# Review of minibinder substitutions against COBF protein

The target is COBF protein.

Target sequence: MLNALWSKPESERVGTPLLVMLHGYGSDENSMATRFAAMPPSFTCAAIRGPFDMDQMYGWFLLDYFLNNDFADVVTAANKVFAWLDAEMATFNFSSVSLLGHSQGMGMASTLLRLRPDYFAAVVGLSGFVLDNDLLAALEPLKSKKPFFWARDEADLVINPDAVEFTKEWLAQNTLLNEELYEGMGHPTGAAALIDASSFLTVHLPFKPTS

Starting binder sequence: SEEAFRKRLKEVKEVHKKLLKEIDKLAAKAELVSDPDLKKESKDLVKLVKKVIPQLFKWFEEGHISVNLLYSLLKNLVEQVKSQRAEAEEEIAN

Predicted structure:
């Protein structure tokens, strides 16, 4: 099972909304865990570690996957996240599942959404991108669009401009998109974007039935 | 559990057969559509789904995806093909 850090002790997780937090390439779960305090207090947050080990830092897939059309490493990582989600859902019966991904972690979060859209209530993408892949396009269901918050800086030097353009088009066409630009943020994620992401996640919690 | 896996694998076989039947139905209806955009969309979906199915099974057989994920993806394809066929049938009836 994937390694995880949690914002709440086990006794406080049952029946809460879950936020799964996905770090960037060459990072780890601690980079997301430092953001727990900025997330809505009603959520149980889980910062999970990418399965690809690269010299004591981690990732979800190799950066050279763009040269390989079989997409197998990405779907293997996604399947590991779904296996982890199924196990944790069986234990804690979370009321909903939402995603937050930074950089490559947004690439994973959007891929998880595309593979099983009904699993997720909302997605936050921070300084990241959506993977351009024909197989994912073929698998996209005709179901209702999900809320997606995309925070970025126009001056981010790390994300390829072609990837930004594809991401804009895909998110506009396939999600209920809130795109926000943060001048001076760069590739790292700043406090203003996290405050806005927290508000977004709160607004998009699924309706709870009244008894 | 091994029982849950065997049950889901049987469901995968059933949904795979249903998908192949739905593809054939859509392909037949696509030939009857007079709107060139709808005709192209329907034929393109048939080609795409035929290309995707072997890749899904390859991922499963090579251990990249679970039987549960394979089942979910095949069900999604069935619904897409059925939805496109419904659009084609509506155009043909009008």
């Amino acid at each position: 099972m994937l390694n995880a850090l949690w914002s709440k002790p086990e006794s406080e997780r049952v029946g809460t909304p879950l936020l799964v937090m996905l770090h960037g390439y060459g990072s780890d779960e601690n980079s997301m865990a430092t953001r727990f305090a900025a997330m809505p207090p009603s959520f149980t947050c889980a910062a999970i570690r990418g399965p690809f080990d690269m010299d004591q830092m981690y990732g979800w897939f190799l950066l050279d996957y763009f040269l390989n059309n079989d997409f197998a490493d990405v779907v293997t990582a996604a399947n590991k996240v779904f296996a982890w989600l199924d196990a944790e859902m069986a234990t804690f019966n979370f009321s909903s599942v939402s995603l937050l991904g930074h950089s490559q972690g947004m690439g994973m979060a959007s891929t998880l959404l595309r593979l099983r859209p009904d699993y997720f209530a909302a997605v936050v993408g921070l300084s990241g991108f959506v993977l351009d892949n024909d197989l994912l396009a073929a698998l996209e269901p005709l179901k209702s669009k999900k809320p997606f918050f995309w925070a970025r800086d126009e001056a981010d030097l790390v994300i390829n401009p072609d990837a930004v353009e594809f991401t804009k088009e895909w998110l506009a066409q396939n999600t209920l998109l809130n795109e926000e630009l943060y001048e001076g943020m760069g590739h790292p994620t700043g406090a203003a974007a996290l405050i806005d992401a927290s508000s977004f996640l709160t607004v998009h919690l699924p309706f709870k039935p009244t008894s | 559990s091994e029982e849950a896996f065997r049950k889901r694998l049987k469901e995968v076989k059933e949904v795979h057969k249903k998908l192949l039947k739905e593809i054939d139905k859509l392909a037949a209806k696509a030939e009857l559509v007079s709107d060139p955009d709808l005709k192209k969309e329907s034929k393109d979906l048939v080609k795409l789904v035929k290309k995707v199915i072997p890749q899904l099974f390859k991922w499963f057989e090579e251990g990249h995806i679970s039987v549960n994920l394979l089942y979910s993806l095949l069900k999604n394809l069935v619904e897409q093909v059925k939805s496109q066929r419904a659009e084609a049938e509506e155009e043909i009836a009008n």

All structures and binding outcomes described here are computed predictions, with no laboratory measurement of affinity behind them.

## 1. S66Q

Replacing the binder's Ser66 with glutamine reduces predicted binding. In the starting design, which is the first baseline, this residue lies in the loop between helices 2 and 3 and forms two hydrogen bonds to the target's Asn79, one from its backbone and one from its side chain. The mutant cannot be placed reliably on the target, so its contacts are unknown. Glutamine is also polar, but may be too long for such a close approach. Serine stays.

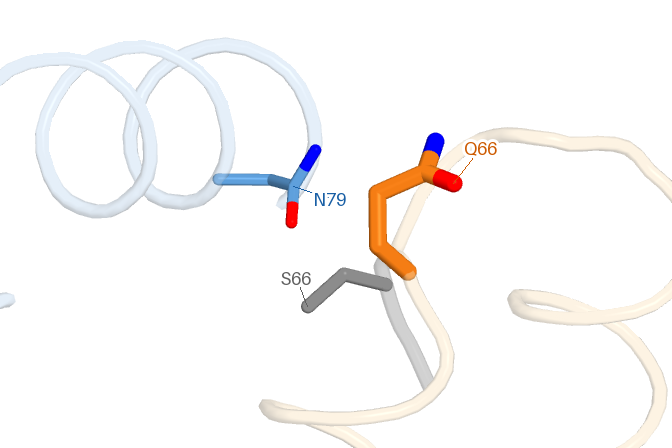
S66Q beside the target's Asn79, with the old side chain in gray, the new one in orange and the target in blue. These views use one predicted model apiece and draw its polar contacts as dashes; the text follows the consensus of the predictions, so the two can differ.

## 2. W59V

W59V is predicted to be very harmful. Trp59, on binder helix 2, rests against the target's Val75 and Leu135 and hydrogen-bonds to the backbone of its Asp70. With valine, no dependable binding arrangement emerges. Valine is hydrophobic, but has neither the reach of the indole ring nor its hydrogen-bond donor, and either loss could contribute. The baseline keeps tryptophan.

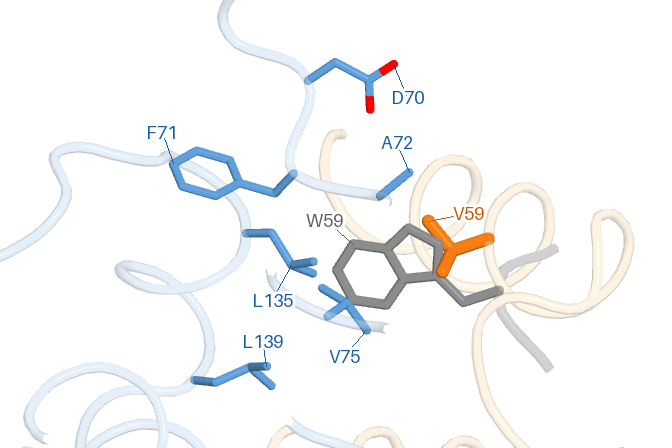
W59V with target residues Asp70, Phe71, Ala72, Val75, Leu135 and Leu139.

## 3. A88V

Predicted binding is essentially unchanged by A88V. Position 88 lies toward the end of binder helix 3, where neither alanine nor valine makes a consistent contact with the target. The added hydrophobic surface presumably has nothing to meet, and the substitution is not carried forward.

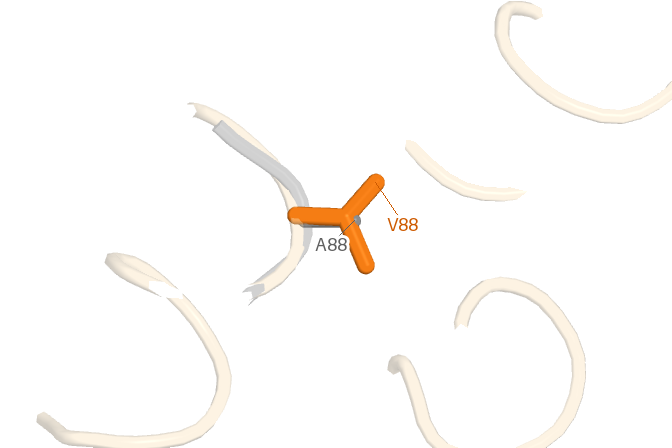
A88V, with the old binder laid onto the new pose and no target residue near enough to draw.

## 4. L69Q

With L69Q, predicted affinity decreases sharply. Leu69 on binder helix 3 lies against the target's Phe82 and Arg116, whereas the mutant's position on the target is uncertain. An amide is probably a poor replacement for a hydrocarbon group next to the Phe82 ring, since burying it costs favorable interactions with water. The starting design remains the baseline.

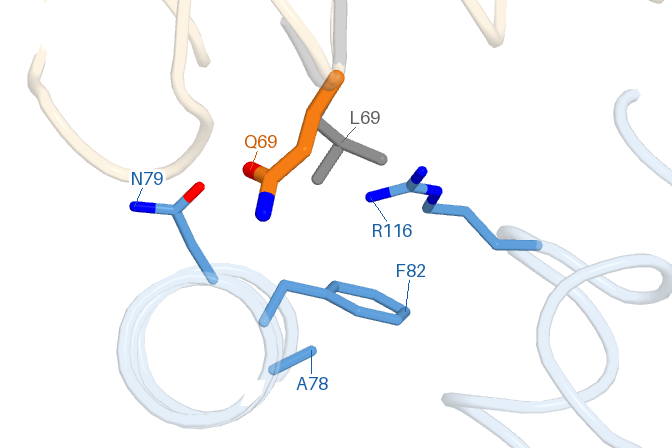
L69Q laid onto the baseline pose, with the target's Ala78, Asn79, Phe82 and Arg116.

## 5. S66D

S66D is predicted to be helpful. The binder loop keeps its backbone hydrogen bond to the target's Asn79, and the aspartate packs against that residue in place of serine's side-chain hydrogen bond. Elsewhere, binder Val52 gains contact with target Leu139, and binder Ser72 with target Arg116.

The serine hydroxyl therefore appears dispensable. Aspartate often stabilizes the start of a helix, and it may help seat the binder that way, though the contacts do not establish this. The S66D mutant becomes the baseline.

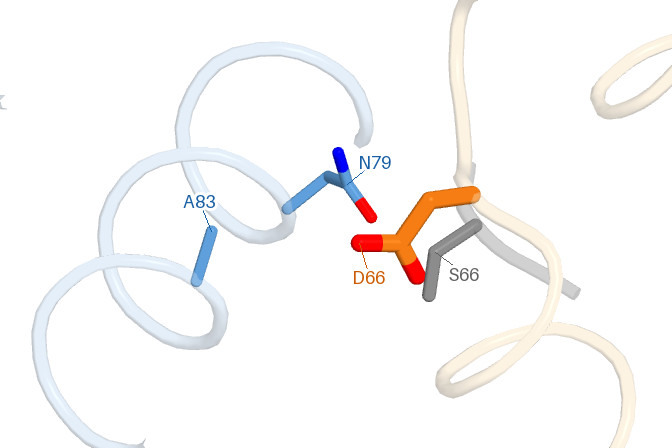
S66D with the target's Asn79 and Ala83.

## 6. L48Y

Predicted binding is reduced by L48Y. Both leucine and tyrosine touch the target's Ala138 from this position on binder helix 2, but other contacts disappear. The binder's Val52 and Leu56 leave target Leu139, and its Gln80 loses a hydrogen bond to the backbone of target Glu140. The larger ring may hold this part of the binder away from the surface. Leu48 is retained.

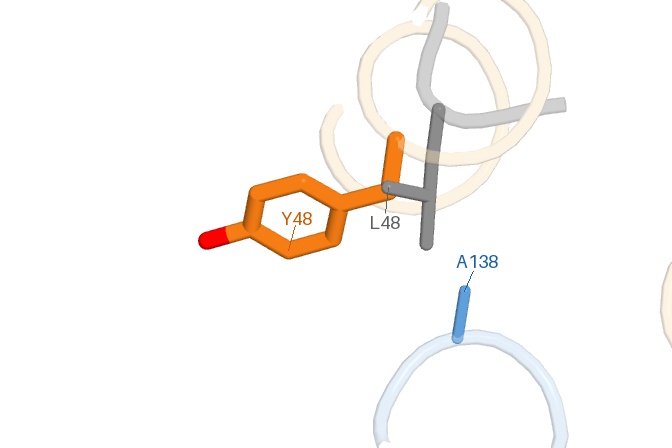
L48Y beside the target's Ala138.

## 7. W59V with Asp66 in place

On the Asp66 baseline, W59V again greatly decreases predicted affinity. Here the binder's Trp59 covers the target's Asp70, Val75, Leu135 and Leu139 while still bonding to the Asp70 backbone. The valine mutant once more yields no trustworthy complex. The improved loop evidently cannot make up for a side chain that spans two separate stretches of the target, and tryptophan stays.

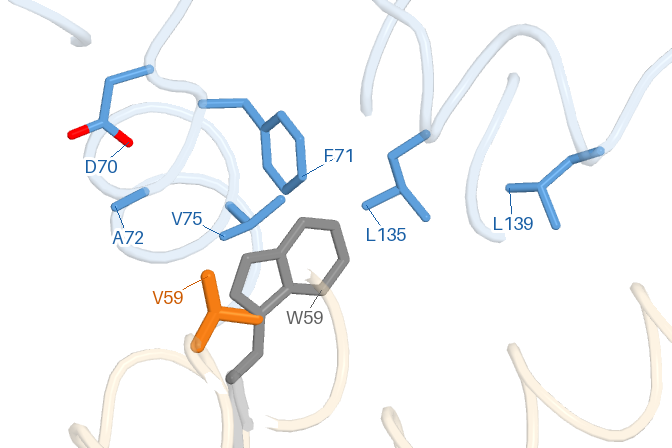
W59V in the Asp66 design, among target residues Asp70, Phe71, Ala72, Val75, Leu135 and Leu139.

## 8. L69K

Lysine in place of the binder's Leu69 is predicted to be severely harmful. The baseline leucine contacts the target's Asn79, Phe82 and Arg116, but the mutant is modelled too uncertainly to assign contacts. As with glutamine, a polar end group probably suits this packing site badly, and a positive charge near Arg116 may add repulsion. The baseline stands.

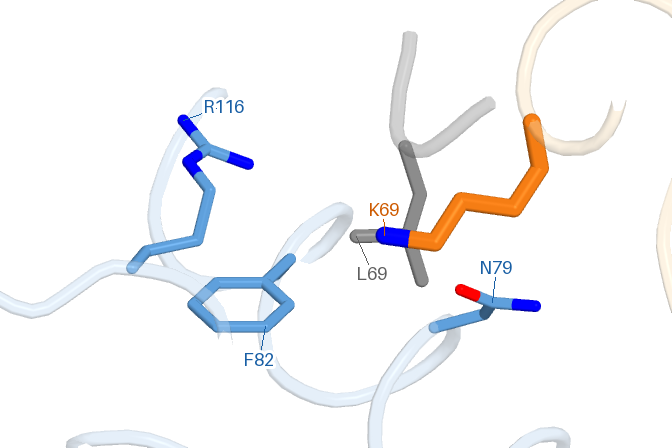
L69K with the target's Asn79, Phe82 and Arg116.

## 9. L69F

Phenylalanine in place of the binder's Leu69 improves predicted binding. The ring keeps contact with the target's Asn79 and Phe82, gives up Arg116, and reaches Ala78 and Leu115. Binder Asn76 also gains a hydrogen bond to the backbone of target Leu139. In exchange, the binder's Gln55, Asp66 and Ser72 lose their packing against the target's Leu135, Asn79 and Arg116, respectively.

A larger nonpolar side chain seems to fill the space between the target helices well enough to outweigh those losses, which fits the poor results with glutamine and lysine. L69F joins S66D in the baseline.

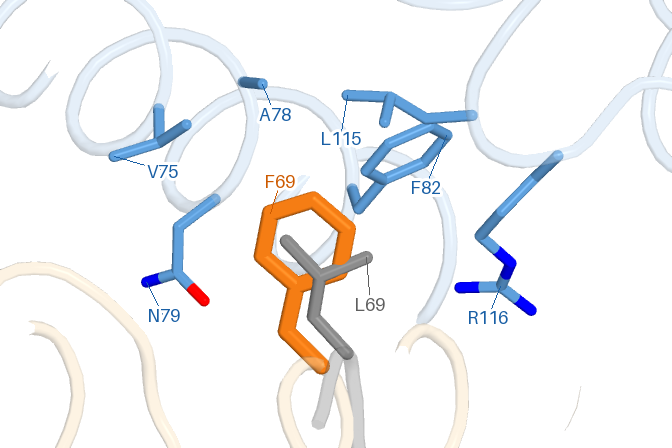
L69F among target residues Val75, Ala78, Asn79, Phe82, Leu115 and Arg116.

## 10. S72I

Predicted affinity increases with S72I. Ser72, about one turn along binder helix 3 from Phe69, only grazes the target's Leu115 and Arg116. Isoleucine settles against Arg116, although Phe69 loses its contact with Leu115. Arginine has a hydrocarbon stem beneath its charged tip, so a nonpolar neighbor can plausibly bury surface there that serine leaves open. The substitution is carried forward.

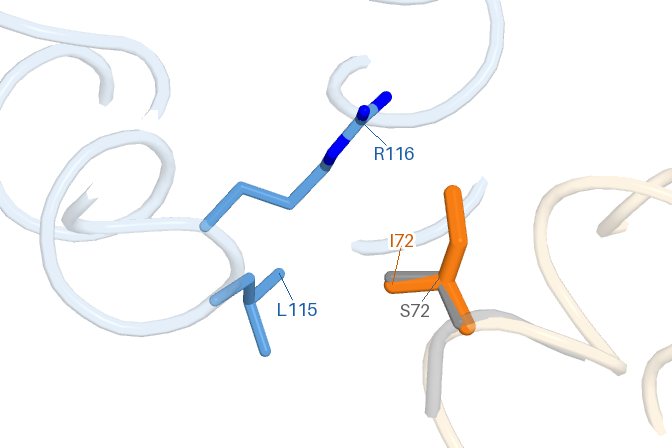
S72I beside the target's Leu115 and Arg116.

## 11. L73I

L73I is predicted to be helpful. On binder helix 3, the baseline's Leu73 touches the target's Leu139, while isoleucine meets Leu115 instead. Contacts shift on helix 2 as well: binder Leu48 picks up target Asp134 and Ala137, and binder Lys51 forms a salt bridge with Asp134. Target Leu139 loses its packing with the binder's Val52 and Leu56 and its hydrogen bond from Asn76.

Leucine and isoleucine have the same size and differ in branching, so shape is the likely cause, perhaps through a small reseating of the binder. The gain cannot be assigned to any one new contact. Ile73 enters the baseline alongside Asp66, Phe69 and Ile72.

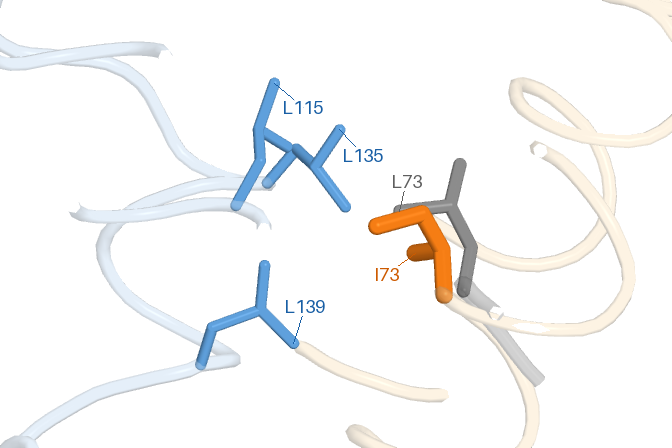
L73I with the target's Leu115, Leu135 and Leu139.

## 12. F69E

Predicted binding is greatly reduced by F69E. The binder's glutamate still touches target Phe82 and forms a salt bridge with Arg116, but the ring's contacts with Ala78, Asn79 and Leu115 are gone. A complementary charge apparently does not repay the lost packing and the cost of partly burying a carboxylate. Neutral polar, positive and negative side chains have all fared badly here, and Phe69 stays.

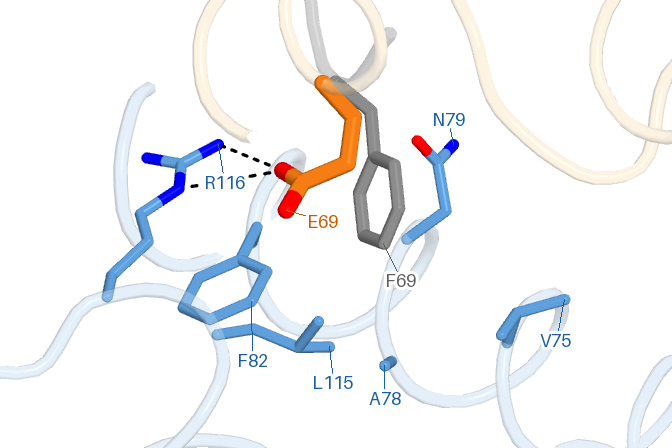
F69E among target residues Val75, Ala78, Asn79, Phe82, Leu115 and Arg116.

## 13. D66S

Returning the binder's Asp66 to serine decreases predicted affinity. Serine keeps the backbone hydrogen bond to target Asn79 and restores the side-chain one, and binder Gln80 gains a bond to the backbone of target Leu139. These added contacts do not explain the decline. The result does agree with the earlier preference for aspartate, now seen with a different helix 3 surface, and Asp66 is kept.

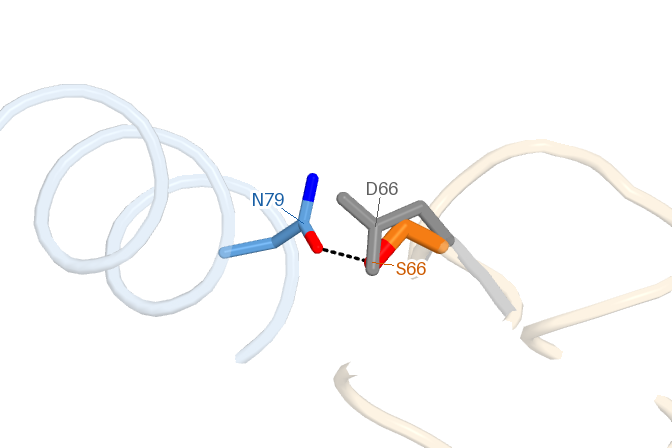
D66S beside the target's Asn79.

## 14. L45M

L45M is predicted to be harmless, with no clear benefit. Leu45 on binder helix 2 leans on the target's Ala138, while methionine merely brushes Glu140. That the exchange matters so little suggests a peripheral contact with some tolerance. The baseline retains leucine.

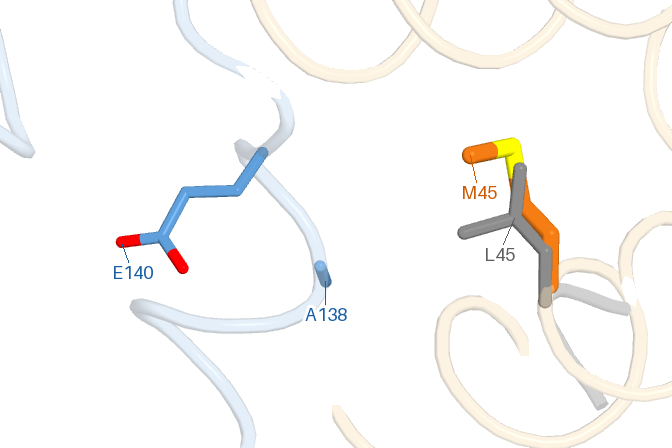
L45M with the target's Ala138 and Glu140.

## 15. D66H

D66H causes a large decrease in predicted affinity. Histidine preserves the binder loop's backbone hydrogen bond to target Asn79, so the contacts offer no explanation. Across the variants at this position, aspartate does best and serine follows, while the larger glutamine and histidine both do poorly. One consistent reading is that the loop needs a short side chain able to stabilize the start of helix 3. The substitution is dropped.

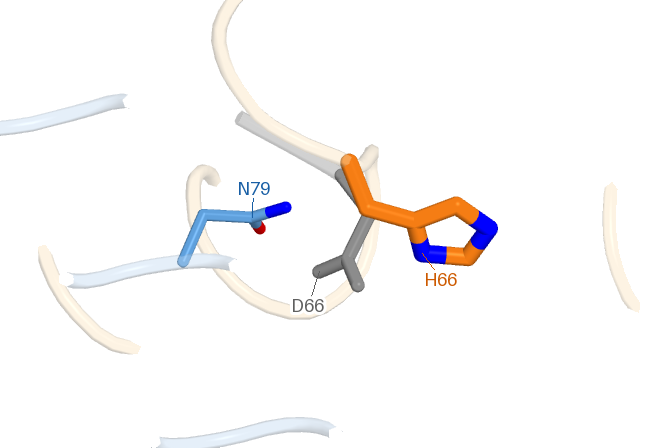
D66H beside the target's Asn79.

## Final design and the target's preferences

The best design carries S66D, L69F, S72I and L73I. Its predicted binding is greatly improved over the starting design, and its interface is modelled with confidence.

Final binder sequence: SEEAFRKRLKEVKEVHKKLLKEIDKLAAKAELVSDPDLKKESKDLVKLVKKVIPQLFKWFEEGHIDVNFLYIILKNLVEQVKSQRAEAEEEIAN

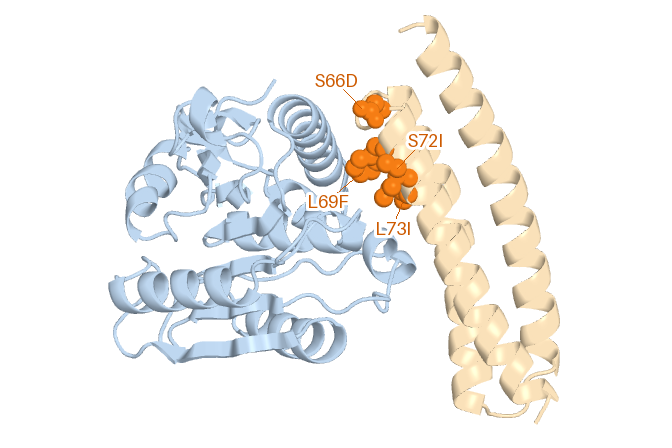
The whole final complex, with the target in pale blue, the binder in pale orange and the side chains that differ from the start as orange spheres.

The predictions favor a binder built around two aromatic anchors. Trp59 covers the target's Phe71, Ala72, Val75 and Leu135 in the final model, and Phe69 sits among its Ala78, Asn79, Phe82 and Leu115. Next to Phe69, isoleucine is favored at binder positions 72 and 73, against target Arg116 and Leu115. In the binder loop, position 66 holds target Asn79 through a backbone hydrogen bond and does best as aspartate.

Around this core, binder Leu48 meets target Asp134, Ala137 and Ala138, and leucine is preferred there to tyrosine. The binder's Lys51 and Glu79 form modelled salt bridges with the target's Asp134 and Lys143, and binder His64, Asn76 and Gln80 add hydrogen bonds, though no mutant tests these polar residues directly. The single substitutions tried at binder positions 45 and 88 make little difference.

The predictions argue against shrinking Trp59 to a small hydrophobic residue, adding bulk at positions 48 or 66, or placing a polar or charged side chain at position 69, even one that can pair with the target's Arg116.